Designing an antibody against a Belliella receiver domain

How does an antibody grip a surface where charged and oily groups lie side by side? This site on a CheY-like receiver domain-containing protein from Belliella mixes aspartates and lysines with aromatic and aliphatic side chains across helices and loops. Covering nonpolar groups is generally favorable, but covering a charge strips away water that the binder must somehow replace.

The target sequence is: MRYEVIIVDDEDIIIKLVRHLIIKSDLHQDPKGFLSGQDALEHLSLLNETALPQIILLDINMPDLDGWDFLDFLMKSDLKKNIYVVIITSSINKSDKIKAETYDIVAGHIEKPVSMKNMEEIKNLKSLESLFHN

The starting antibody variable domains are: VH: EVQLVQSGAEVKKPGSSVKVSCKASGGSFKFTSISWVRQAPGQGLEWMGAIFPKFGFTNYAQKFQGRVTITADESTSTAYMELSSLRSEDTAVYYCARRKRGGWSLEYWGQGTLVTVSS VL: NFMLTQPHSVSESPGKTVTISCTRSSGSKKRLIVQWYQQRPGSAPTTVIYEIDERPSGVPDRFSGSIDSSSNSASLTISGLKTEDEADYYCQSKDPGEWLYVFGGGTKLTVL

Predicted structure:
């Protein structure tokens, strides 16, 4: 694969479901899951300029470091050039959609429950085309 | 309830530094950003910078870059703002404020700390 | 990096409606998201509108927020104006792509 996929959600059952859908859809063969934004940021901080692009499926509504704080960290970091975020949430209001669109690293959003249809939507995101096509 | 209690008023000479404290209670200190906002007499609100206490990550408005240092102590749930090379135009009320979770608004504000810079 | 511009002052009679504008200085394709704060003399600011049009608990429904069709200017509207609404009002937004908060210059509302 010419990219990595990570899942950031505080619910282990959601990570397991999304991982299964990612593999079943051939979006990726070994997505990594993180139960907190802190763990995900620690992982990302170990990457350098030669790391593969990262597609991050991010839950906005996490109890400790929320997804908006997570996005702020990524936008300030040198990693933002190589990061693509797909937001996943149980409910998205109009202001959350508008906020998400202000972050250049955000490629799309998905409302829970996540399905195979959402995996196809990710594959068709315009900002991700170069990752999926050699 | 989230409450932010700041240190008392200070009088400083030009060229010196000031360090204002902001003690948080009634909420998650380390997982929510703390901003510092100042207001000169008769003037508007001016954002200075913020910290995420858990990680110690900071960002500063360009105007204050190089003069402001924001820190946090998780063990005491206290954030600090230090402003160096003080000038008379730094005379202001300095507020700490905490971001609303899930949003961009500054929902909780400290009472403010008057810093007077006079020769 | 952008600035938010508000009128310096507005005034209106009790019972009437006032609108305070907040305009972003540089054209962005991204929609402007604004918070509104009320500040009385000697007090810290308090939120009256957040995320364009949301009202915190305890804020009367005569306070409302909107954004124009260009997505570059926001408004705070106070209907049924009361003398206790006399205060300074600030808009605030966040720089897209940066962890930076921006305040408008503030608007003094006088209720005559």
């Amino acid at each position: 694969m010419r990219y990595e996929v990570i899942i950031v959600d505080d619910e282990d059952i959601i990570i397991k479901l999304v991982r299964h859908l990612i593999i079943k859809s051939d979006l990726h063969q070994d997505p990594k899951g993180f139960l907190s934004g802190q763990d995900a940021l620690e992982h990302l901080s170990l990457l350098n300029e030669t790391a593969l692009p990262q597609i991050i499926l991010l839950d906005i509504n996490m109890p400790d470091l929320d997804g908006w704080d997570f996005l702020d960290f990524l936008m300030k970091s040198d990693l933002k050039k190589n990061i693509y975020v797909v937001i996943i949430t149980s409910s998205i209001n109009k202001s959350d959609k508008i906020k998400a669109e202000t972050y250049d690293i955000v490629a799309g959003h998905i409302e829970k429950p996540v399905s195979m249809k959402n995996m196809e939507e990710i594959k068709n995101l315009k900002s991700l085309e170069s990752l999926f096509h050699n | 309830e989230v409450q932010l209690v700041q240190s008392g008023a200070e009088v400083k000479k030009p060229g010196s530094s000031v360090k204002v404290s902001c003690k948080a209670s009634g909420g998650s200190f380390k997982f929510t950003s703390i901003s510092w906002v100042r207001q000169a007499p008769g003037q508007g609100l001016e954002w200075m910078g913020a910290i995420f206490p858990k990680f110690g990550f900071t960002n500063y408005a360009q105007k204050f870059q190089g003069r402001v240092t924001i820190t946090a102590d998780e063990s005491t749930s206290t954030a600090y703002m230090e402003l160096s090379s003080l000038r008379s135009e730094d005379t202001a009320v300095y507020y700490c404020a905490r971001r609303k979770r899930g949003g961009w608004s500054l929902e909780y504000w400290g009472q403010g700390t008057l810093v007077t810079v006079s020769s | 990096n952008f600035m938010l511009t508000q009128p310096h002052s507005v005034s209106e009679s009790p019972g009437k409606t006032v609108t305070i504008s907040c305009t972003r200085s540089s054209g962005s394709k991204k929609r402007l998201i604004v918070q509104w704060y009320q500040q009385r003399p000697g007090s810290a600011p308090t939120t009256v509108i957040y995320e364009i049009d949301e009202r915190p608990s305890g804020v009367p429904d005569r306070f409302s927020g909107s954004i124009d069709s260009s997505s570059n200017s926001a408004s705070l509207t106070i209907s049924g104006l009361k003398t206790e609404d006399e205060a300074d009002y600030y808009c605030q937004s966040k720089d897209p792509g940066e962890w930076l908060y921006v305040f408008g210059g503030g608007t003094k509302l006088t209720v005559l």

All structures and outcomes here reflect a computational prediction of the interface, not laboratory measurement. Residues are numbered sequentially along each chain, not by an antibody convention. Each mutant is built on and compared with the current lead, initially the starting antibody.

What happens with heavy-chain F52L in CDR-H2 and G102I in CDR-H3? The mutant comes out far behind in the prediction and is dropped. Originally, heavy-chain Phe52 rests against target Asp69 and Phe73, while the backbone of heavy-chain Gly102 hydrogen-bonds to target Asp66, Trp68 and Lys99. The mutant cannot be placed reliably on the target. Lost aromatic packing or a loop distorted by branched isoleucine could be responsible, but the changes cannot be separated.

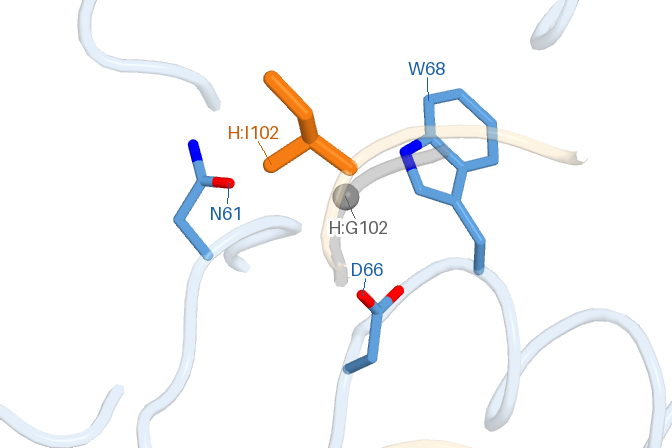
Heavy-chain G102I is shown with the old residue in gray, the new in orange, and target Asn61, Asp66 and Trp68 in blue. Only one of the repeated predictions is pictured each time, with dashes for its possible hydrogen bonds; the discussion ignores those that don't recur across predictions.

How does heavy-chain G103D in CDR-H3 fare? Predicted affinity is about the same, so glycine stays. The glycine only grazes target Trp68 and Lys99, and the aspartate grazes Lys99 without forming a salt bridge. Elsewhere, heavy-chain Asn59 loses its hydrogen bond to target Lys76. Merely bringing opposite charges near each other appears insufficient.

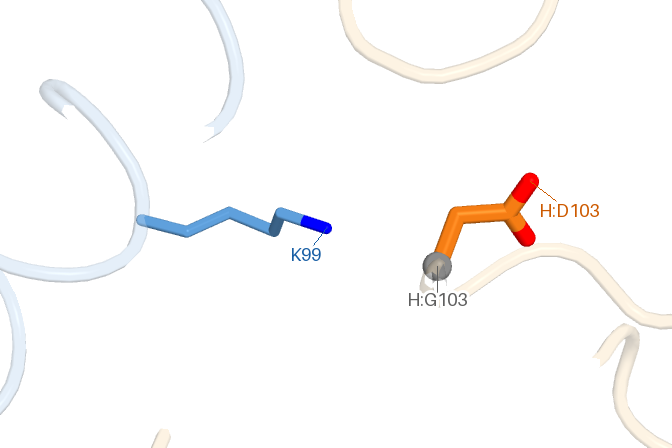
Heavy-chain G103D is shown beside target Lys99.

What does light-chain P96T in CDR-L3 do? It is expected to enhance affinity, and this mutant becomes the current lead. Proline simply lies against target Thr102. Threonine keeps that contact, reaches target Tyr103, and hydrogen-bonds to both the side chain and backbone of Thr102. The gain plausibly reflects fuller engagement of this patch, through packing, hydrogen bonding or both.

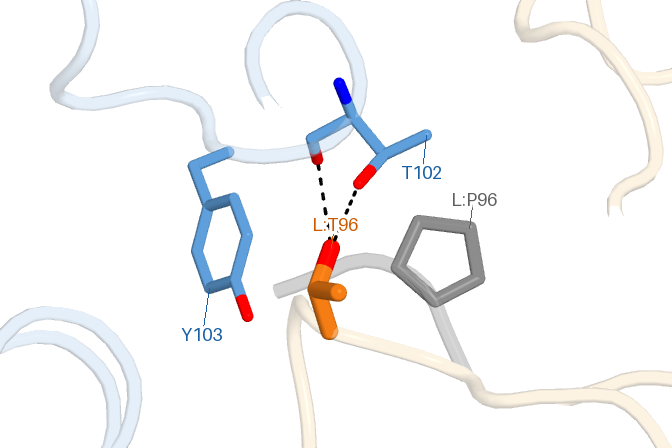
Light-chain P96T is shown with target Thr102 and Tyr103.

What follows from heavy-chain F31K in CDR-H1? The mutant comes out roughly level in the prediction and is not kept. Phenylalanine covers target Gln38, Asp64 and Leu65, whereas lysine concentrates on Asp64 and forms a salt bridge there. Light-chain Arg31 also gains a bridge to target Glu101. The new charge pairs may just repay the lost packing.

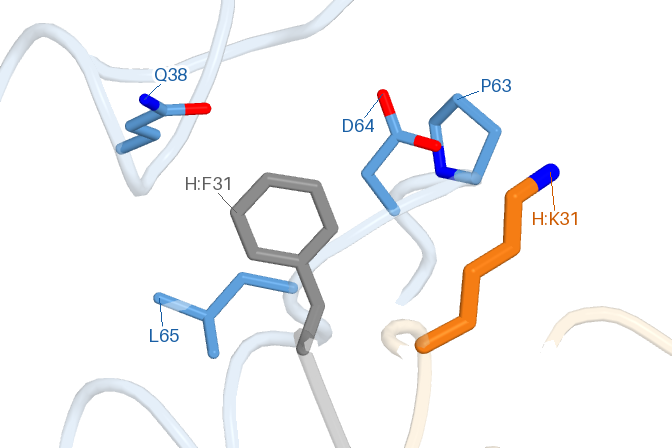
Heavy-chain F31K appears with target Gln38, Pro63, Asp64 and Leu65.

How does heavy-chain T32K, next along that loop, compare? Expected affinity hardly moves, and threonine stays. Its faint contact with target Asp69 gives way to lysine salt bridges with target Asp66 and Asp69 and a hydrogen bond to the Asp64 backbone. However, heavy-chain Arg101 loses its own bond to that backbone, suggesting that the basic side chains compete for one acidic patch.

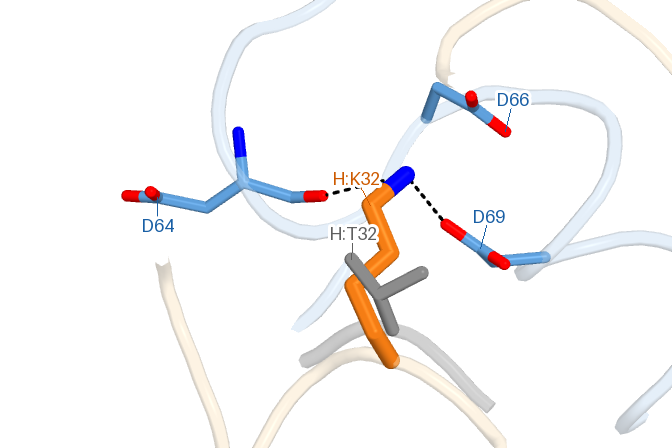
Heavy-chain T32K appears with target Asp64, Asp66 and Asp69.

What comes of pairing heavy-chain F31Y and G102H? The prediction is about even, and neither is retained. Tyrosine preserves the phenylalanine's packing and adds a hydrogen bond to target Gln38. Histidine meets target Asn61 and keeps the backbone bonds to target Asp66 and Trp68, but loses the one to Lys99. Position 102 can evidently hold a larger residue in this pairing, so bulk there is unlikely by itself to explain the F52L and G102I result.

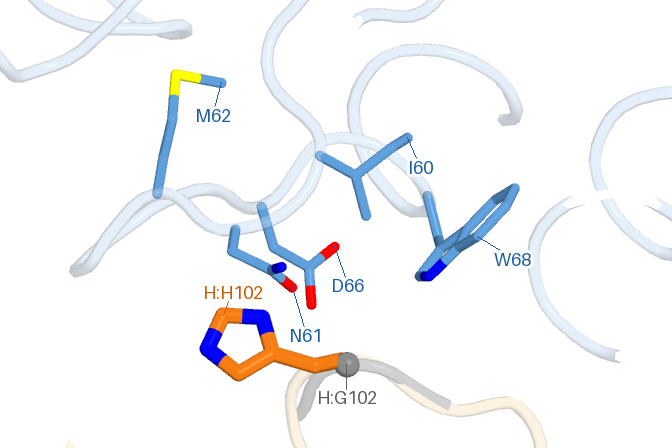
Heavy-chain G102H is drawn among target Ile60, Asn61, Met62, Asp66 and Trp68.

What is the effect of light-chain R31Y in CDR-L1? Predicted affinity is essentially unchanged, leaving the current lead in place. Both side chains lean on target Ile98. Tyrosine removes a positive charge close to target Lys94, but that repulsion may be weak, or its relief offset by something the contacts do not reveal.

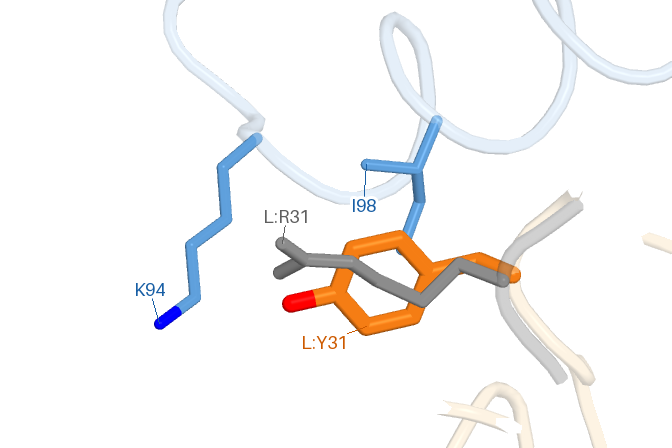
Light-chain R31Y is drawn with target Lys94 and Ile98.

Where do heavy-chain F55L and F57M, both in CDR-H2, leave the design? It comes out ahead in the prediction, and both changes enter the current lead. Leucine keeps the old ring's contacts with target Leu41 and Phe73 and adds Leu65. Methionine, like its predecessor, lies against target Phe73 and Lys76. Aliphatic side chains may fit this largely nonpolar patch more comfortably, though neither change earns separate credit.

Polar contacts shift too. The heavy-chain Thr58 backbone replaces heavy-chain Asn59 in hydrogen-bonding to target Lys76, light-chain Arg31 gains a salt bridge to target Glu101, and light-chain Lys94 loses its hydrogen bond to target Tyr103.

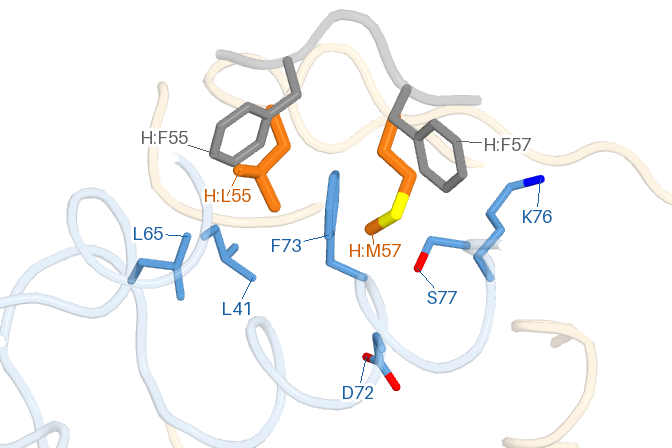
Heavy-chain F55L and F57M are shown with target Leu41, Leu65, Asp72, Phe73, Lys76 and Ser77.

How do light-chain K94D and W99F in CDR-L3 fare together? They are expected to reduce affinity greatly and are discarded. In the current lead, light-chain Lys94 forms a salt bridge with target Asp72, and light-chain Trp99 covers target Asp72 and Lys76. No dependable bound arrangement emerges for the mutant. Facing Asp72 with another carboxylate is a likely cause, although the smaller ring may also contribute.

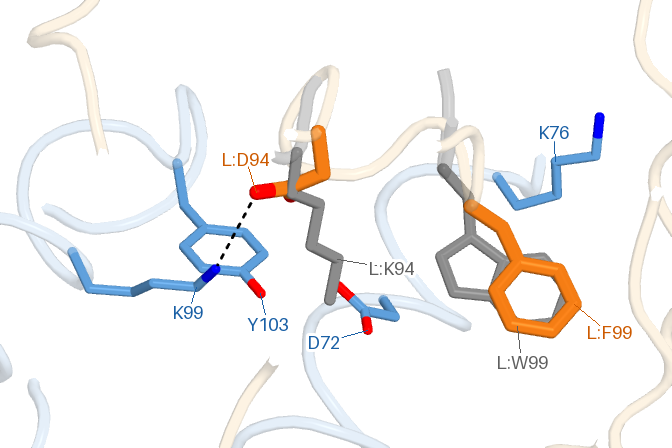
Light-chain K94D and W99F are shown with target Asp72, Lys76, Lys99 and Tyr103.

What about light-chain K30G in CDR-L1? The prediction is close to a tie, and lysine stays. It contacts target Thr102, hydrogen-bonds to that residue's backbone and pairs with target Asp104, whereas glycine only brushes Thr102. Neighboring light-chain Lys29 takes over the salt bridge to Asp104, which probably cushions the loss.

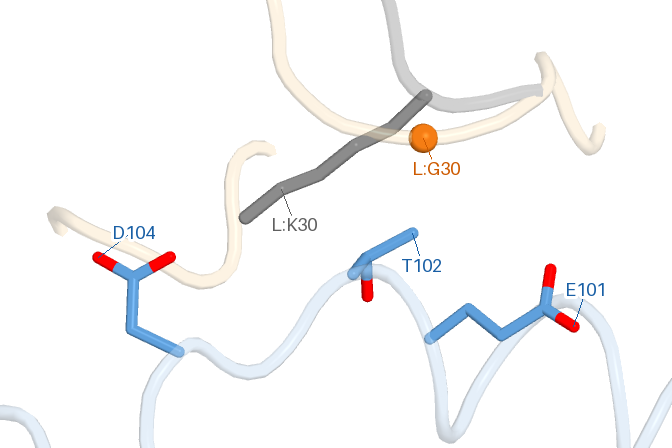
Light-chain K30G appears with target Glu101, Thr102 and Asp104.

What results from heavy-chain K54W in CDR-H2 with light-chain E51H in CDR-L2? This mutant comes out behind in the prediction and is set aside. Where lysine scarcely reaches target Gln38, tryptophan spreads over target Gln38, Leu41 and Glu42. Histidine touches target Ser95, Ile98 and Lys99 and removes a like charge near target Asp96, but gives up glutamate's hydrogen bond to Ser95 and salt bridge to Lys99.

Elsewhere, heavy-chain Leu55 leaves target Leu65, light-chain Arg31 loses its bridge to target Glu101, and the bond to target Lys76 returns from heavy-chain Thr58 to Asn59. These losses may outweigh the added packing, with either change potentially responsible.

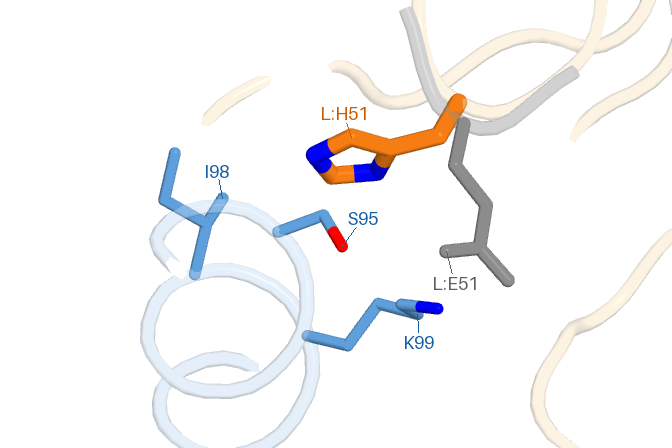
Light-chain E51H appears with target Ser95, Ile98 and Lys99.

What happens when heavy-chain R99M in CDR-H3 accompanies light-chain T96V? The pair is expected to enhance affinity and is carried into the current lead. Arginine's salt bridges to target Asp66 and Asp69 disappear, and methionine makes no lasting target contact. Instead, heavy-chain Arg101 settles against Asp66 in a salt bridge, and heavy-chain Leu55 meets Asp69. Valine gives up threonine's hydrogen bonds but still touches target Thr102 and Tyr103 and adds Met75.

Hydrogen bonds also vanish from heavy-chain Thr58 to target Lys76, heavy-chain Gly102 to target Asp66, and light-chain Lys30 to target Thr102. Less crowding of positive charge, or valine's extra nonpolar contact, might more than cover those costs.

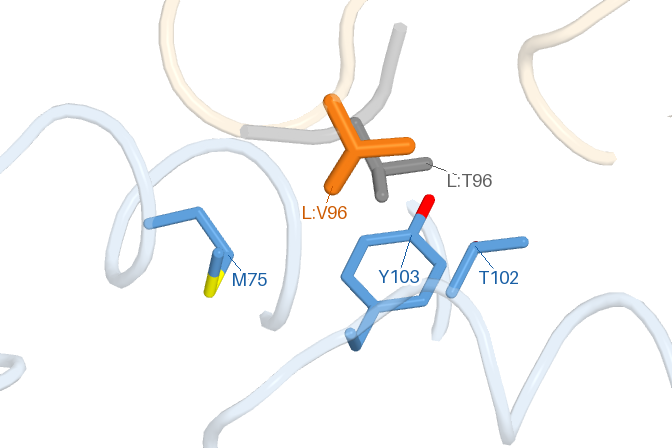
Light-chain T96V is drawn with target Met75, Thr102 and Tyr103.

What does the reversal, light-chain V96T, do alone? Predicted affinity stays about the same, so valine remains. Threonine recovers its hydrogen bonds to target Thr102 and loses contact with target Met75, while several backbone hydrogen bonds shift elsewhere. Polar and nonpolar solutions seem comparable here. Because this mutant differs from the previous lead only by heavy-chain R99M, that change is the likelier source of the preceding gain.

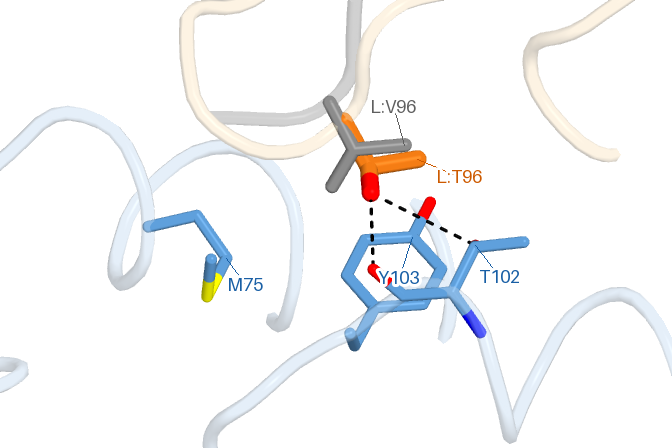
Light-chain V96T is drawn with target Met75, Thr102 and Tyr103.

How does light-chain K30R compare? It comes out about level in the prediction and is not adopted. Like lysine, arginine hydrogen-bonds to the backbone of target Glu101 and forms a salt bridge with target Asp104. Its added contact with target Thr102 apparently contributes little.

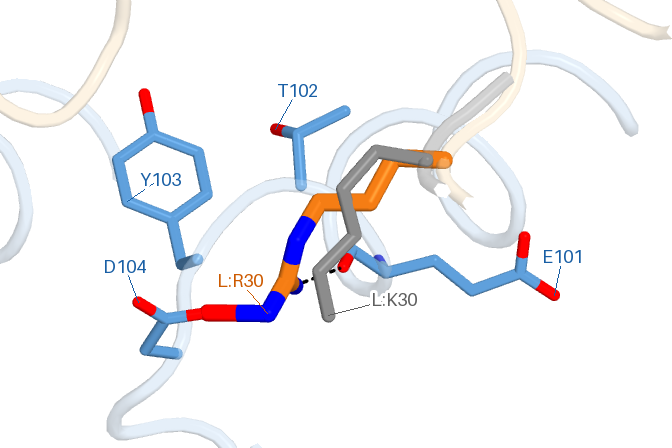
Light-chain K30R is shown with target Glu101, Thr102, Tyr103 and Asp104.

What do heavy-chain R101K in CDR-H3 and light-chain G97S in CDR-L3 do together? Little difference in affinity is expected, and the current lead stands. Arginine bonds to the backbones of target Met62 and Asp64 and pairs with target Asp66. Lysine keeps the Asp64 bond and pairs with target Asp69 instead, suggesting that the acidic patch offers alternative partners. Serine, like glycine, only skims target Met75 and Lys80.

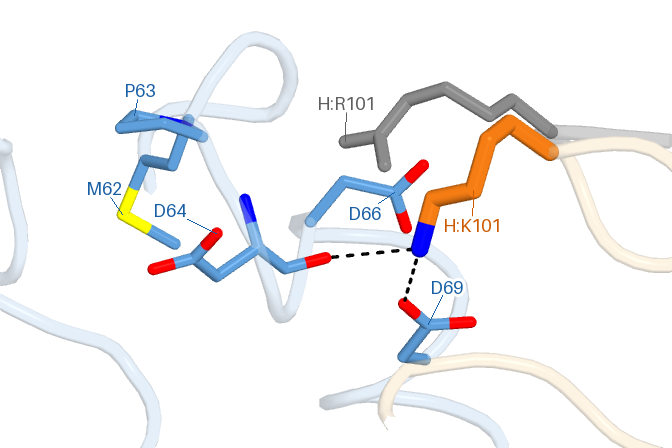
Heavy-chain R101K is shown with target Met62, Pro63, Asp64, Asp66 and Asp69.

The best design overall carries heavy-chain F55L, F57M and R99M and light-chain P96V. It comes out far ahead of the starting antibody in the prediction, with a confidently modelled interface.

Its sequence is: VH: EVQLVQSGAEVKKPGSSVKVSCKASGGSFKFTSISWVRQAPGQGLEWMGAIFPKLGMTNYAQKFQGRVTITADESTSTAYMELSSLRSEDTAVYYCARMKRGGWSLEYWGQGTLVTVSS VL: NFMLTQPHSVSESPGKTVTISCTRSSGSKKRLIVQWYQQRPGSAPTTVIYEIDERPSGVPDRFSGSIDSSSNSASLTISGLKTEDEADYYCQSKDVGEWLYVFGGGTKLTVL

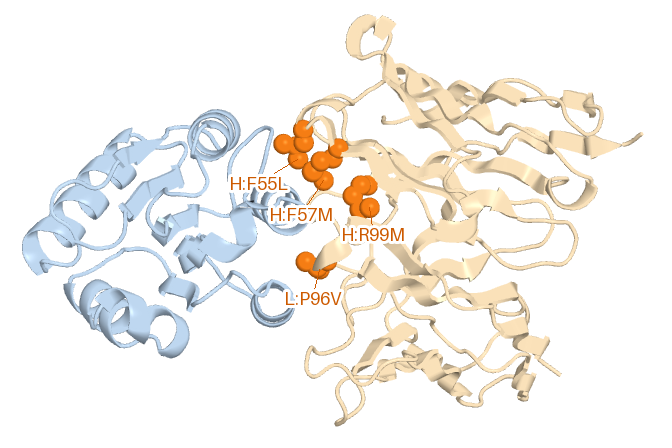
The whole final complex shows the target in pale blue, the antibody in pale orange, and side chains that differ from the start as orange spheres.

For this target, the predictions favor aliphatic side chains at heavy-chain 55 and 57, tested together, over target Leu65 and Phe73, alongside the retained heavy-chain Phe52. At light-chain 96, they favor a small branched residue, valine or threonine, against target Thr102 and Tyr103. Heavy-chain Trp104 and light-chain Ile33 supply further packing around target Lys99, though neither is varied.

Charge seems to matter by placement more than quantity. The acidic patch around target Asp66 suits arginine or lysine at heavy-chain 101 with neutral methionine at heavy-chain 99, while extra lysines in CDR-H1 bring no predicted gain. Light-chain 30 and 31 tolerate the substitutions tried. The predictions favor keeping light-chain Lys94 and Trp99 at target Asp72, and light-chain Glu51 at target Lys99. The combinations to avoid are heavy-chain F52L with G102I, light-chain K94D with W99F, and heavy-chain K54W with light-chain E51H, each judged only as a pair.